User: The target is a CBS domain-containing protein: MRIGEICTTDTICCTRDETVQGAAMLMRRHHVGDLVVIDTDGGGNVPLGILTDRDIVLAVIAPGLDPASLLAGDIMSDDLLTAGESDDVYETIEHMRLRGIRRVPVVDAQGNLSGIVSADDLLEFLAEEMSELSRIGSWQQSHERRVRQ

The starting nanobody, numbered sequentially along its chain, is: QVQLQESGGGLVQPGSSLRLSCAASGFTDRFKLEHWVRQAPGKGPEWVSSIVVKLDRTNYATSVKGRFSISRDNPSKTLYLQMNSLRPEDSAVYYCAAHQAASRGGGPPSSLYRGQGTQVTVSS

Structure prediction before any mutation:
């Protein structure tokens, strides 16, 4: 199973030149607490970092700065970890666990953003697998009837 | 532990200049944005200026633009505020502050640090 088969392709992003005000409006409009910050200069959408609502509160609102005077690239986390579309799901879970990361941008072979995978996406995948296992249980109930209870 | 220490304040006459310094110690490698904030007696804090650490992008409050200049010496991790043409209304305790971005590997969350402040008094 590959990460590209599970990831959410409807990822909310902005460029590094988006104002912090604009980034906050995107978060509100799309009901998200973070954005993937991308570079579009090469015609693609290379992920550069993550900007969170907590970053906006601490870097901008609490000090009293004008959110229109700062850019997403100015305050984003830039120690970005990504996963490839062809990466194995279970290896990706292990990497996320070891690093304590709940959301990982997913990139294609060219390094362009193709989606995002979250701990919740992975839980939904596992829940679907458990649902399939319960269908095997129906088969096993038929087997147990043959063995005579 | 991150610590910030301001210095360079004092009593000066109107029209004078001062240069404030802020020395940072501890783990500072993820500082993204540094600020000067001031607080006059009986008033709330007022943002003065900011600098984006790696990009040297600066911003100023309208009350100080053209008179104050923020800068950072990246090797020494020292933040500066050059204050020219000082006015009595610039009298305040000046604080440096630094925003440290979150580590995405489960380390510390986003944090805002502030120093103890340095007094600037401008009077005739």
């Amino acid at each position: 199973m590959r990460i590209g088969e599970i990831c959410t392709t409807d990822t909310i992003c902005c460029t590094r030149d988006e104002t912090v005000q604009g980034a906050a409006m995107l978060m509100r409009r799309h009901h998200v607490g973070d954005l993937v910050v991308i570079d579009t200069d090469g015609g693609g959408n290379v992920p550069l970092g993550i900007l969170t609502d907590r970053d906006i509160v601490l870097a901008v609102i609490a000090p009293g700065l004008d959110p229109a005077s700062l850019l997403a690239g100015d305050i984003m986390s830039d120690d970005l970890l990504t996963a490839g579309e062809s990466d194995d799901v279970y290896e990706t879970i292990e990497h996320m666990r070891l690093r304590g990361i709940r959301r990982v941008p997913v990139v294609d072979a060219q390094g362009n953003l193709s989606g995002i995978v979250s701990a919740d996406d992975l839980l939904e995948f596992l829940a679907e697998e458990m649902s399939e296992l319960s269908r095997i249980g129906s088969w096993q109930q038929s087997h147990e009837r043959r063995v005579r209870q | 532990q991150v610590q910030l220490q301001e210095s360079g304040g004092g009593l000066v006459q109107p029209g004078s200049s001062l240069r404030l310094s802020c020395a940072a110690s501890g783990f500072t490698d993820r500082f993204k944005l540094e600020h000067w904030v001031r607080q006059a007696p009986g008033k709330g804090p007022e943002w003065v200026s900011s600098i984006v650490v790696k990009l040297d992008r600066t911003n100023y409050a309208t009350s100080v633009k053209g008179r104050f200049s923020i800068s950072r010496d990246n090797p020494s991790k020292t933040l500066y505020l050059q204050m020219n043409s000082l006015r009595p209304e610039d009298s305040a305790v000046y604080y440096c502050a630094a925003h440290q971005a979150a580590s995405r590997g489960g380390g510390p969350p986003s944090s805002l640090y502030r120093g103890q402040g340095t007094q600037v008094t401008v009077s005739s």

Advisor: Every structure and binding outcome here is a prediction, and none comes from a measurement.

User: What does the binder swap R57H do?

Advisor: R57, in CDR2, forms a salt bridge with the target's D74. With histidine there, the nanobody is predicted to bind far more weakly. It has no reliable pose, but histidine is shorter and mostly neutral, so it probably cannot replace that charge pair. The starting design remains the template, the best so far and the basis for the next variant.

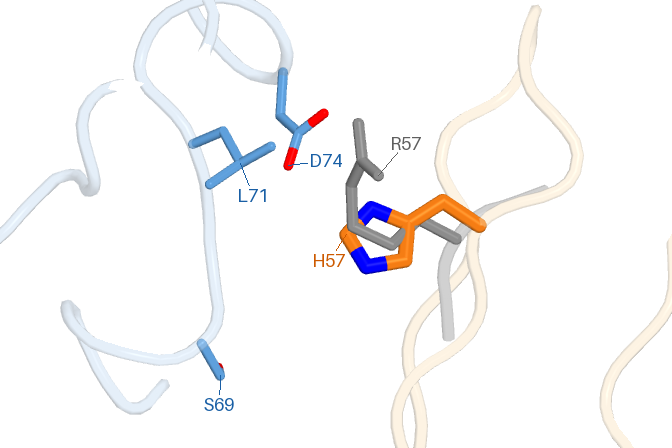
R57H, with the old side chain in gray, the new one in orange, and target residues S69, L71 and D74 in blue. The close-ups each come from a single predicted structure, whose polar contacts are dashed; some don't hold up in repeat predictions, and the text doesn't count them.

User: And V52Y, in the same loop?

Advisor: V52 rests against the target's D74. This variant ranks far worse and cannot be placed on the target with confidence. A tyrosine ring may need more room than the compact valine leaves.

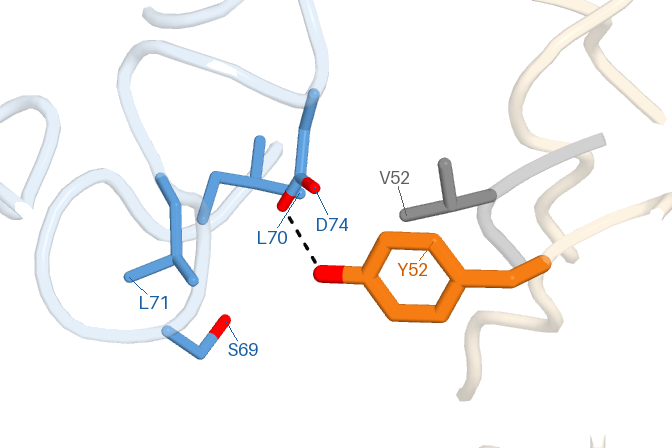
V52Y with target residues S69, L70, L71 and D74.

User: How does R57F fare?

Advisor: This again replaces the arginine paired with target D74, and it comes out far behind in the prediction. No convincing pose emerges. Neither ring substitutes for arginine, which suggests that the position depends on reach and positive charge.

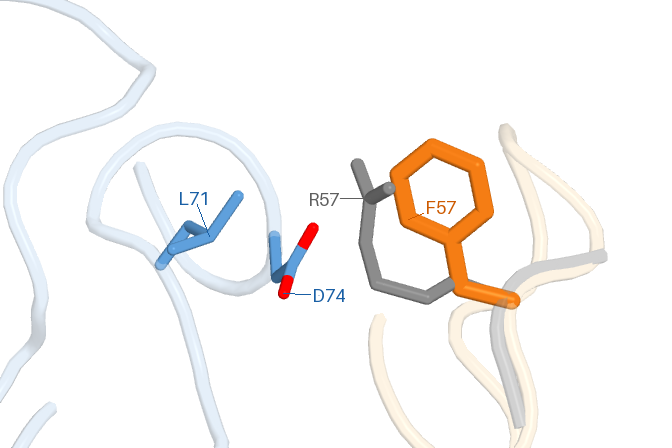
R57F laid onto the template's pose, near target L71 and D74.

User: What about G106S in CDR3?

Advisor: G106 makes a backbone-to-backbone hydrogen bond with the target's R99. The variant ranks about the same, so the template is unchanged. Serine keeps the bond, which needs no particular side chain and may explain the tolerance.

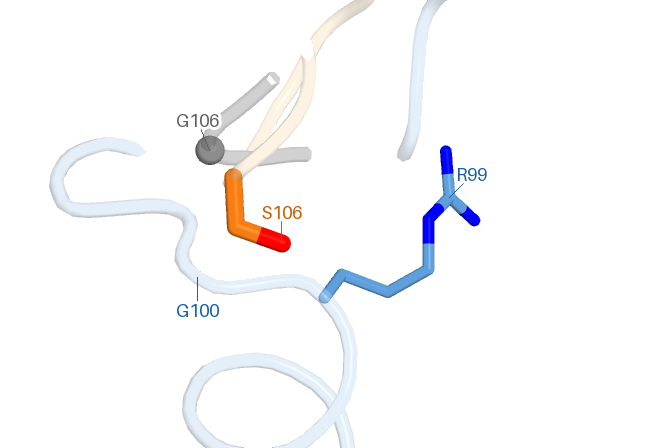
G106S beside target R99 and G100.

User: What happens with H99I?

Advisor: The binder's H99, in CDR3, lies against L58 and A59 on a target helix. Isoleucine is predicted to weaken binding. The pose becomes uncertain, so it is only a guess that a branched side chain fits this surface less well than a flat ring.

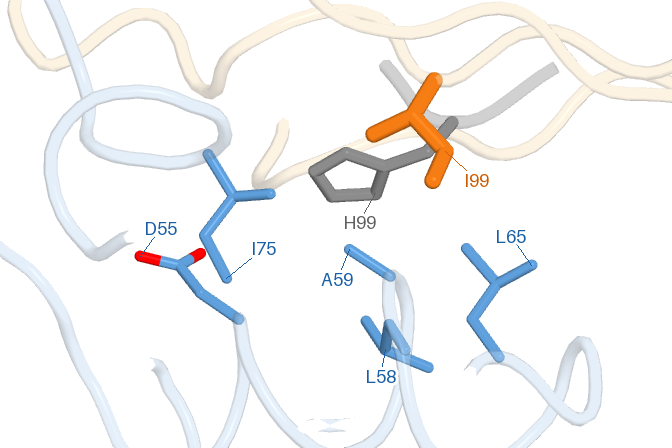
H99I among target D55, L58, A59, L65 and I75.

User: And S111N/L112M together?

Advisor: In CDR3, S111 only grazes target L58, while L112 sits against target P63. Predicted binding is essentially unchanged, and neither swap is kept. Both new residues repeat the old contacts, and the binder's S103 gains a hydrogen bond to target D79. Each swap preserves polar or hydrophobic character, which is perhaps why the pair is tolerated.

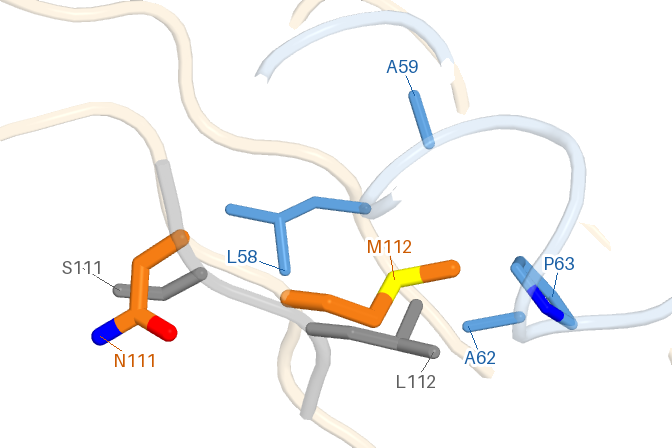
S111N/L112M with target L58, A59, A62 and P63.

User: What does L55S do?

Advisor: The binder's L55, in CDR2, makes only glancing contact with target D74. The variant is predicted to bind more tightly and becomes the template. S55 has no consistent target contact, but the binder's L33 now packs against target I75. Serine may suit an exposed spot near an acid better than leucine does, although the contacts give no direct explanation.

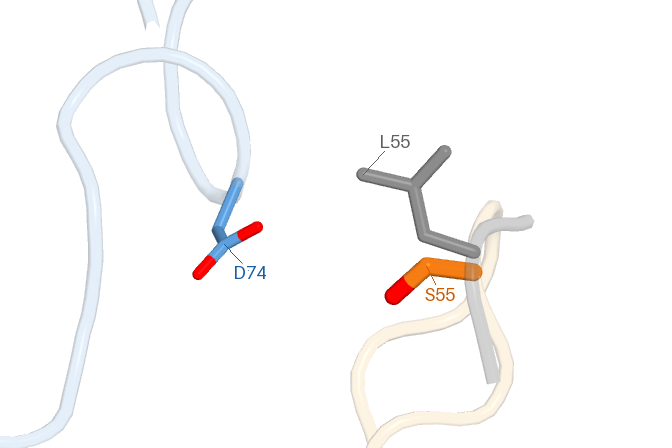
L55S near target D74.

User: How does V52Y behave with L55S in place?

Advisor: V52 still leans on the target's D74, and tyrosine again ranks far worse than the template. There is no dependable pose. Shrinking the binder's residue 55 does not rescue the swap, consistent with a size limit at position 52 itself.

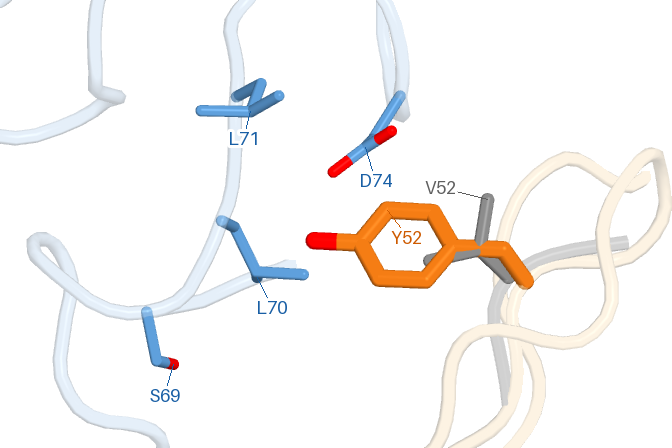
V52Y laid onto the template's pose, with target S69, L70, L71 and D74.

User: What about A101N?

Advisor: A101, in CDR3, packs against S77 in a target loop. The swap is predicted to weaken binding greatly. Asparagine hydrogen-bonds to target S77 and the backbone of I75, but the binder's L33 loses its packing on I75. New hydrogen bonds need not be a net gain, since polar groups must shed water to form them, and the extra bulk may disturb nearby packing.

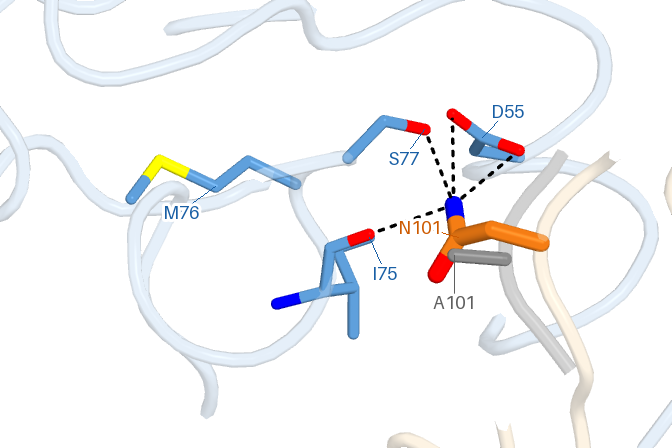
A101N with target D55, I75, M76 and S77.

User: And S110K?

Advisor: S110, in CDR3, packs against target R54, hydrogen-bonds to it through its own backbone, and also bonds to target D55. Lysine comes out far behind in the prediction, with no trustworthy pose. Its charge could complement D55, but the long chain probably fits poorly and would lie near the positive R54.

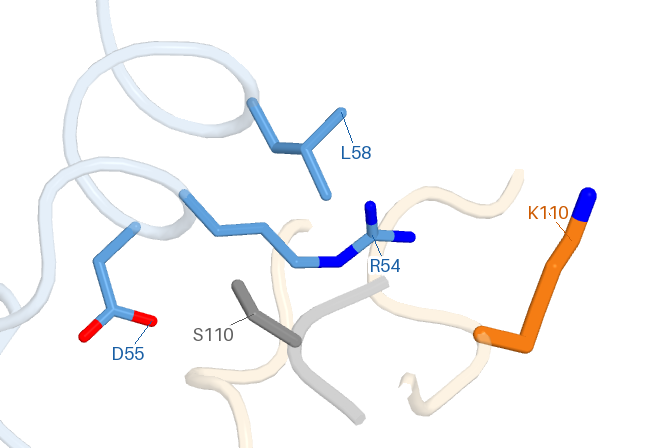
S110K laid onto the template's pose, beside target R54, D55 and L58.

User: How does H35W/S50M do?

Advisor: H35 in CDR1 contacts target P63 and L65, and S50 in CDR2 just brushes L65. The pair ranks worse. W35 keeps both contacts, M50 packs against target L65 and L70, and the binder's S103 gains a hydrogen bond to target D79. These contacts do not explain the decline, and neither swap can be blamed alone.

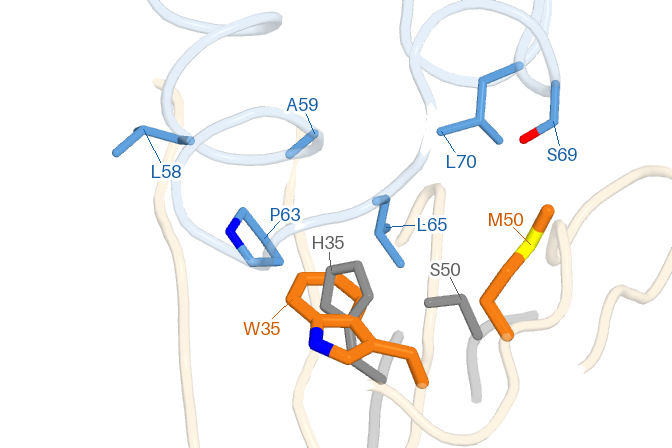
H35W/S50M with target residues including P63, L65 and L70.

User: What does S110G change?

Advisor: It removes the serine side chain from beside target R54 and D55, and the variant is predicted to bind more weakly. Glycine loses both hydrogen bonds and merely skims target L58. The binder's L33 also loses its packing on target A59 and I75, as does A101 on target S77. Serine may therefore steady CDR3 in a way that supports neighboring contacts.

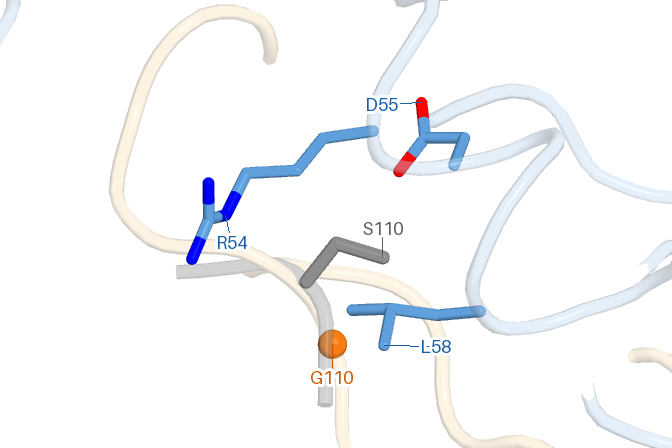
S110G with target R54, D55 and L58.

User: And S50G/S110V?

Advisor: The binder's S50 lightly touches target L65, while S110 bonds to target R54 and D55. This variant ranks far worse, and its placement is unresolved. Valine has no hydroxyl to offer D55, which is a plausible cause, but its effect cannot be separated from that of S50G.

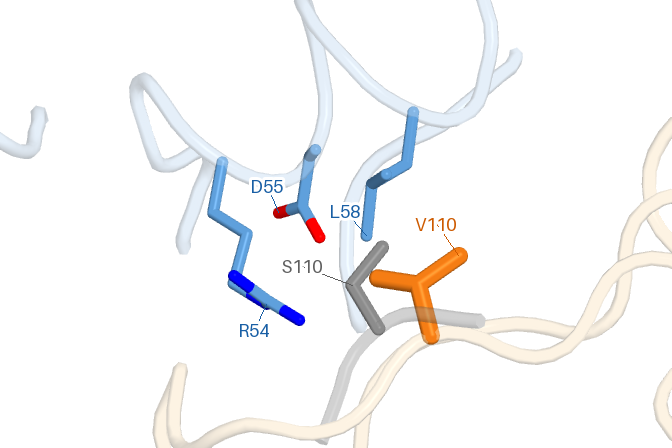
The S110V swap beside target R54, D55 and L58.

User: How does H99R compare with the template?

Advisor: In the template, the binder's H99 rests on target D55, L58 and A59. With arginine, the nanobody is predicted to bind far more weakly, and it settles into no clear pose. The acidic D55 might seem a natural partner, but L58 and A59 are nonpolar. Burying a long, charged side chain against them probably costs more than any pairing with D55 could repay.

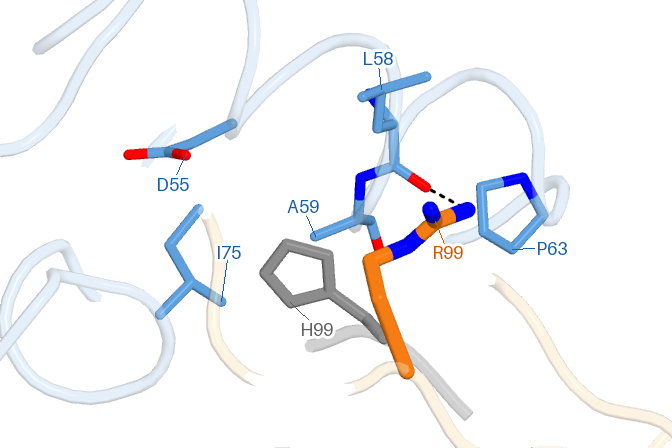
H99R among target D55, L58, A59, P63 and I75.

User: What about F31I/P108E?

Advisor: Neither F31 in CDR1 nor P108 in CDR3 has a lasting contact with the target. The pair comes out ahead in the prediction and joins L55S in the template. The new residues make no steady contact either, but the binder's G107 gains a backbone-to-backbone hydrogen bond with target R99. Meanwhile, R57 loses a hydrogen bond to the backbone of target S69, and A101 and S110 stop packing against target S77 and R54, respectively. The benefit may come indirectly through loop shape, and it cannot be assigned to either swap.

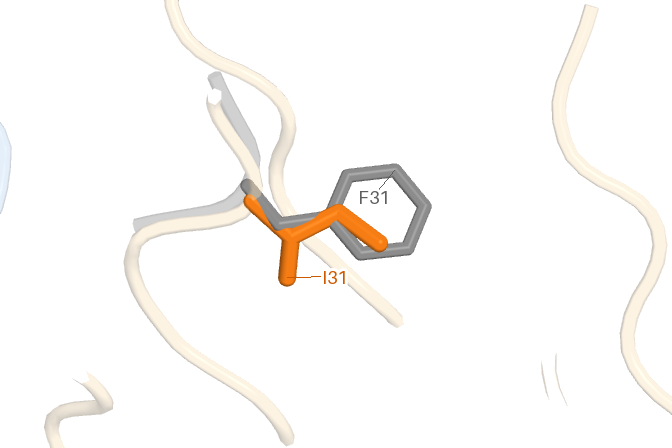
The F31I swap, with no target residue close enough to be drawn.

User: What happens with S110R?

Advisor: S110 still hydrogen-bonds to target D55 and, through its backbone, to target R54. Arginine ranks far worse. It forms a salt bridge with D55, hydrogen-bonds to target T52 and packs against R54, D55 and L58, but it also brings its positive charge close to that of R54. Elsewhere, the binder's K32, L33 and S103 gain contacts with target M76, L65 and D79, respectively. However, L33 leaves target A59 and I75, and the binder's A102 loses its backbone hydrogen bond to target S77. Repulsion and displaced neighbors likely outweigh the new salt bridge, a reading that also fits lysine at this position.

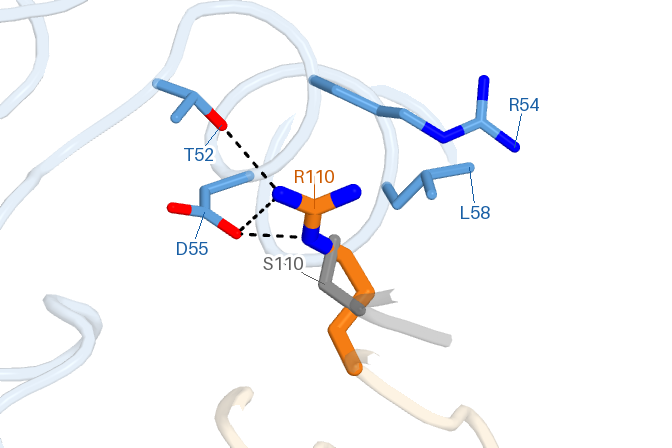
S110R with target T52, R54, D55 and L58.

User: And H99F?

Advisor: The binder's H99 now lies against target D55 and A59. Phenylalanine is predicted to strengthen binding, and the swap is added to the template. F99 keeps both contacts and also reaches target L58 and I75. A flat, nonpolar ring seems to suit this largely hydrophobic patch. Given the results for isoleucine and arginine, both ring shape and lack of charge probably matter.

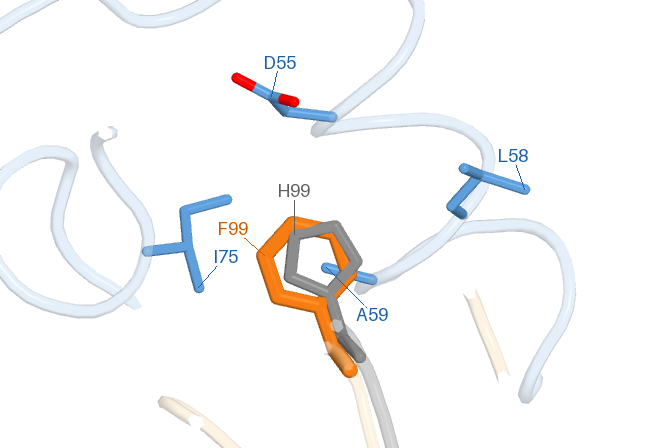
H99F with target D55, L58, A59 and I75.

User: What does A101L do?

Advisor: In this template, A101 has only faint contact with target I75, M76 and S77. Leucine comes out far behind in the prediction. It packs against M76 and S77, and the binder's R104 gains a salt bridge with target D79. Yet F99 loses its packing on target I75, and A102 loses its backbone hydrogen bond to S77. As with asparagine, a larger residue makes contacts of its own while others disappear, so size is a likelier problem than polarity.

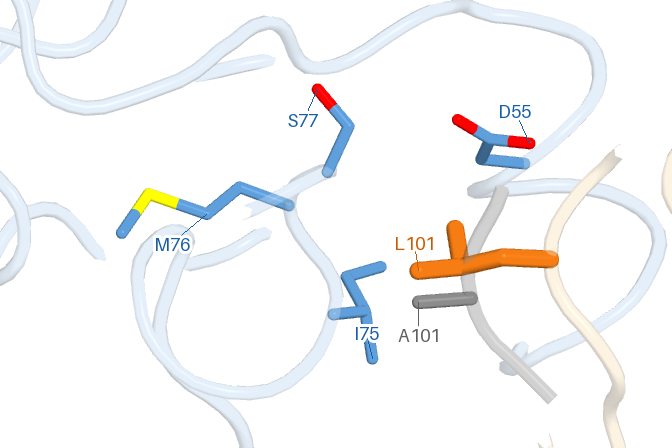
A101L with target D55, I75, M76 and S77.

User: Which design is best overall?

Advisor: The template carrying F31I/L55S/H99F/P108E ranks far better than the starting nanobody, and its interface is predicted with confidence. Its sequence is: QVQLQESGGGLVQPGSSLRLSCAASGFTDRIKLEHWVRQAPGKGPEWVSSIVVKSDRTNYATSVKGRFSISRDNPSKTLYLQMNSLRPEDSAVYYCAAFQAASRGGGEPSSLYRGQGTQVTVSS

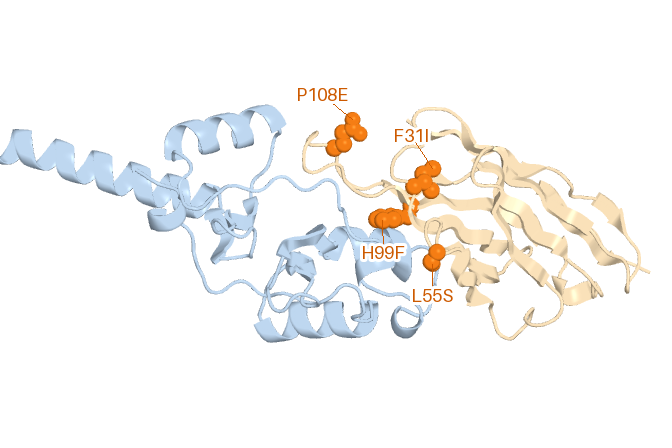
The whole final complex, with the target in pale blue, the binder in pale orange, and the side chains that differ from the start as orange spheres.

User: What does this target want from a binder?

Advisor: The predictions favor a hydrophobic center with well-placed polar contacts around it. At binder position 99, phenylalanine does best of the residues tried, covering target D55, L58, A59 and I75. The binder's L33 packs against target A59, L70 and I75, while H35, W47, S50 and L112 cover the target loop from P63 to L65. Around them, the binder's R57 and K32 form salt bridges with target D74 and D78, and binder residues 102 to 104 meet target S77 and D79.

They also favor compact side chains at three binder positions: valine at 52, alanine at 101, and serine at 110, where it bonds to target R54 and D55. Residues with little target contact deserve attention too, since L55S and the F31I/P108E pair both improve the ranking. The swaps they disfavor are rings in place of R57, tyrosine at 52, isoleucine or arginine at 99, added bulk at 101, and glycine or a long positive side chain at 110.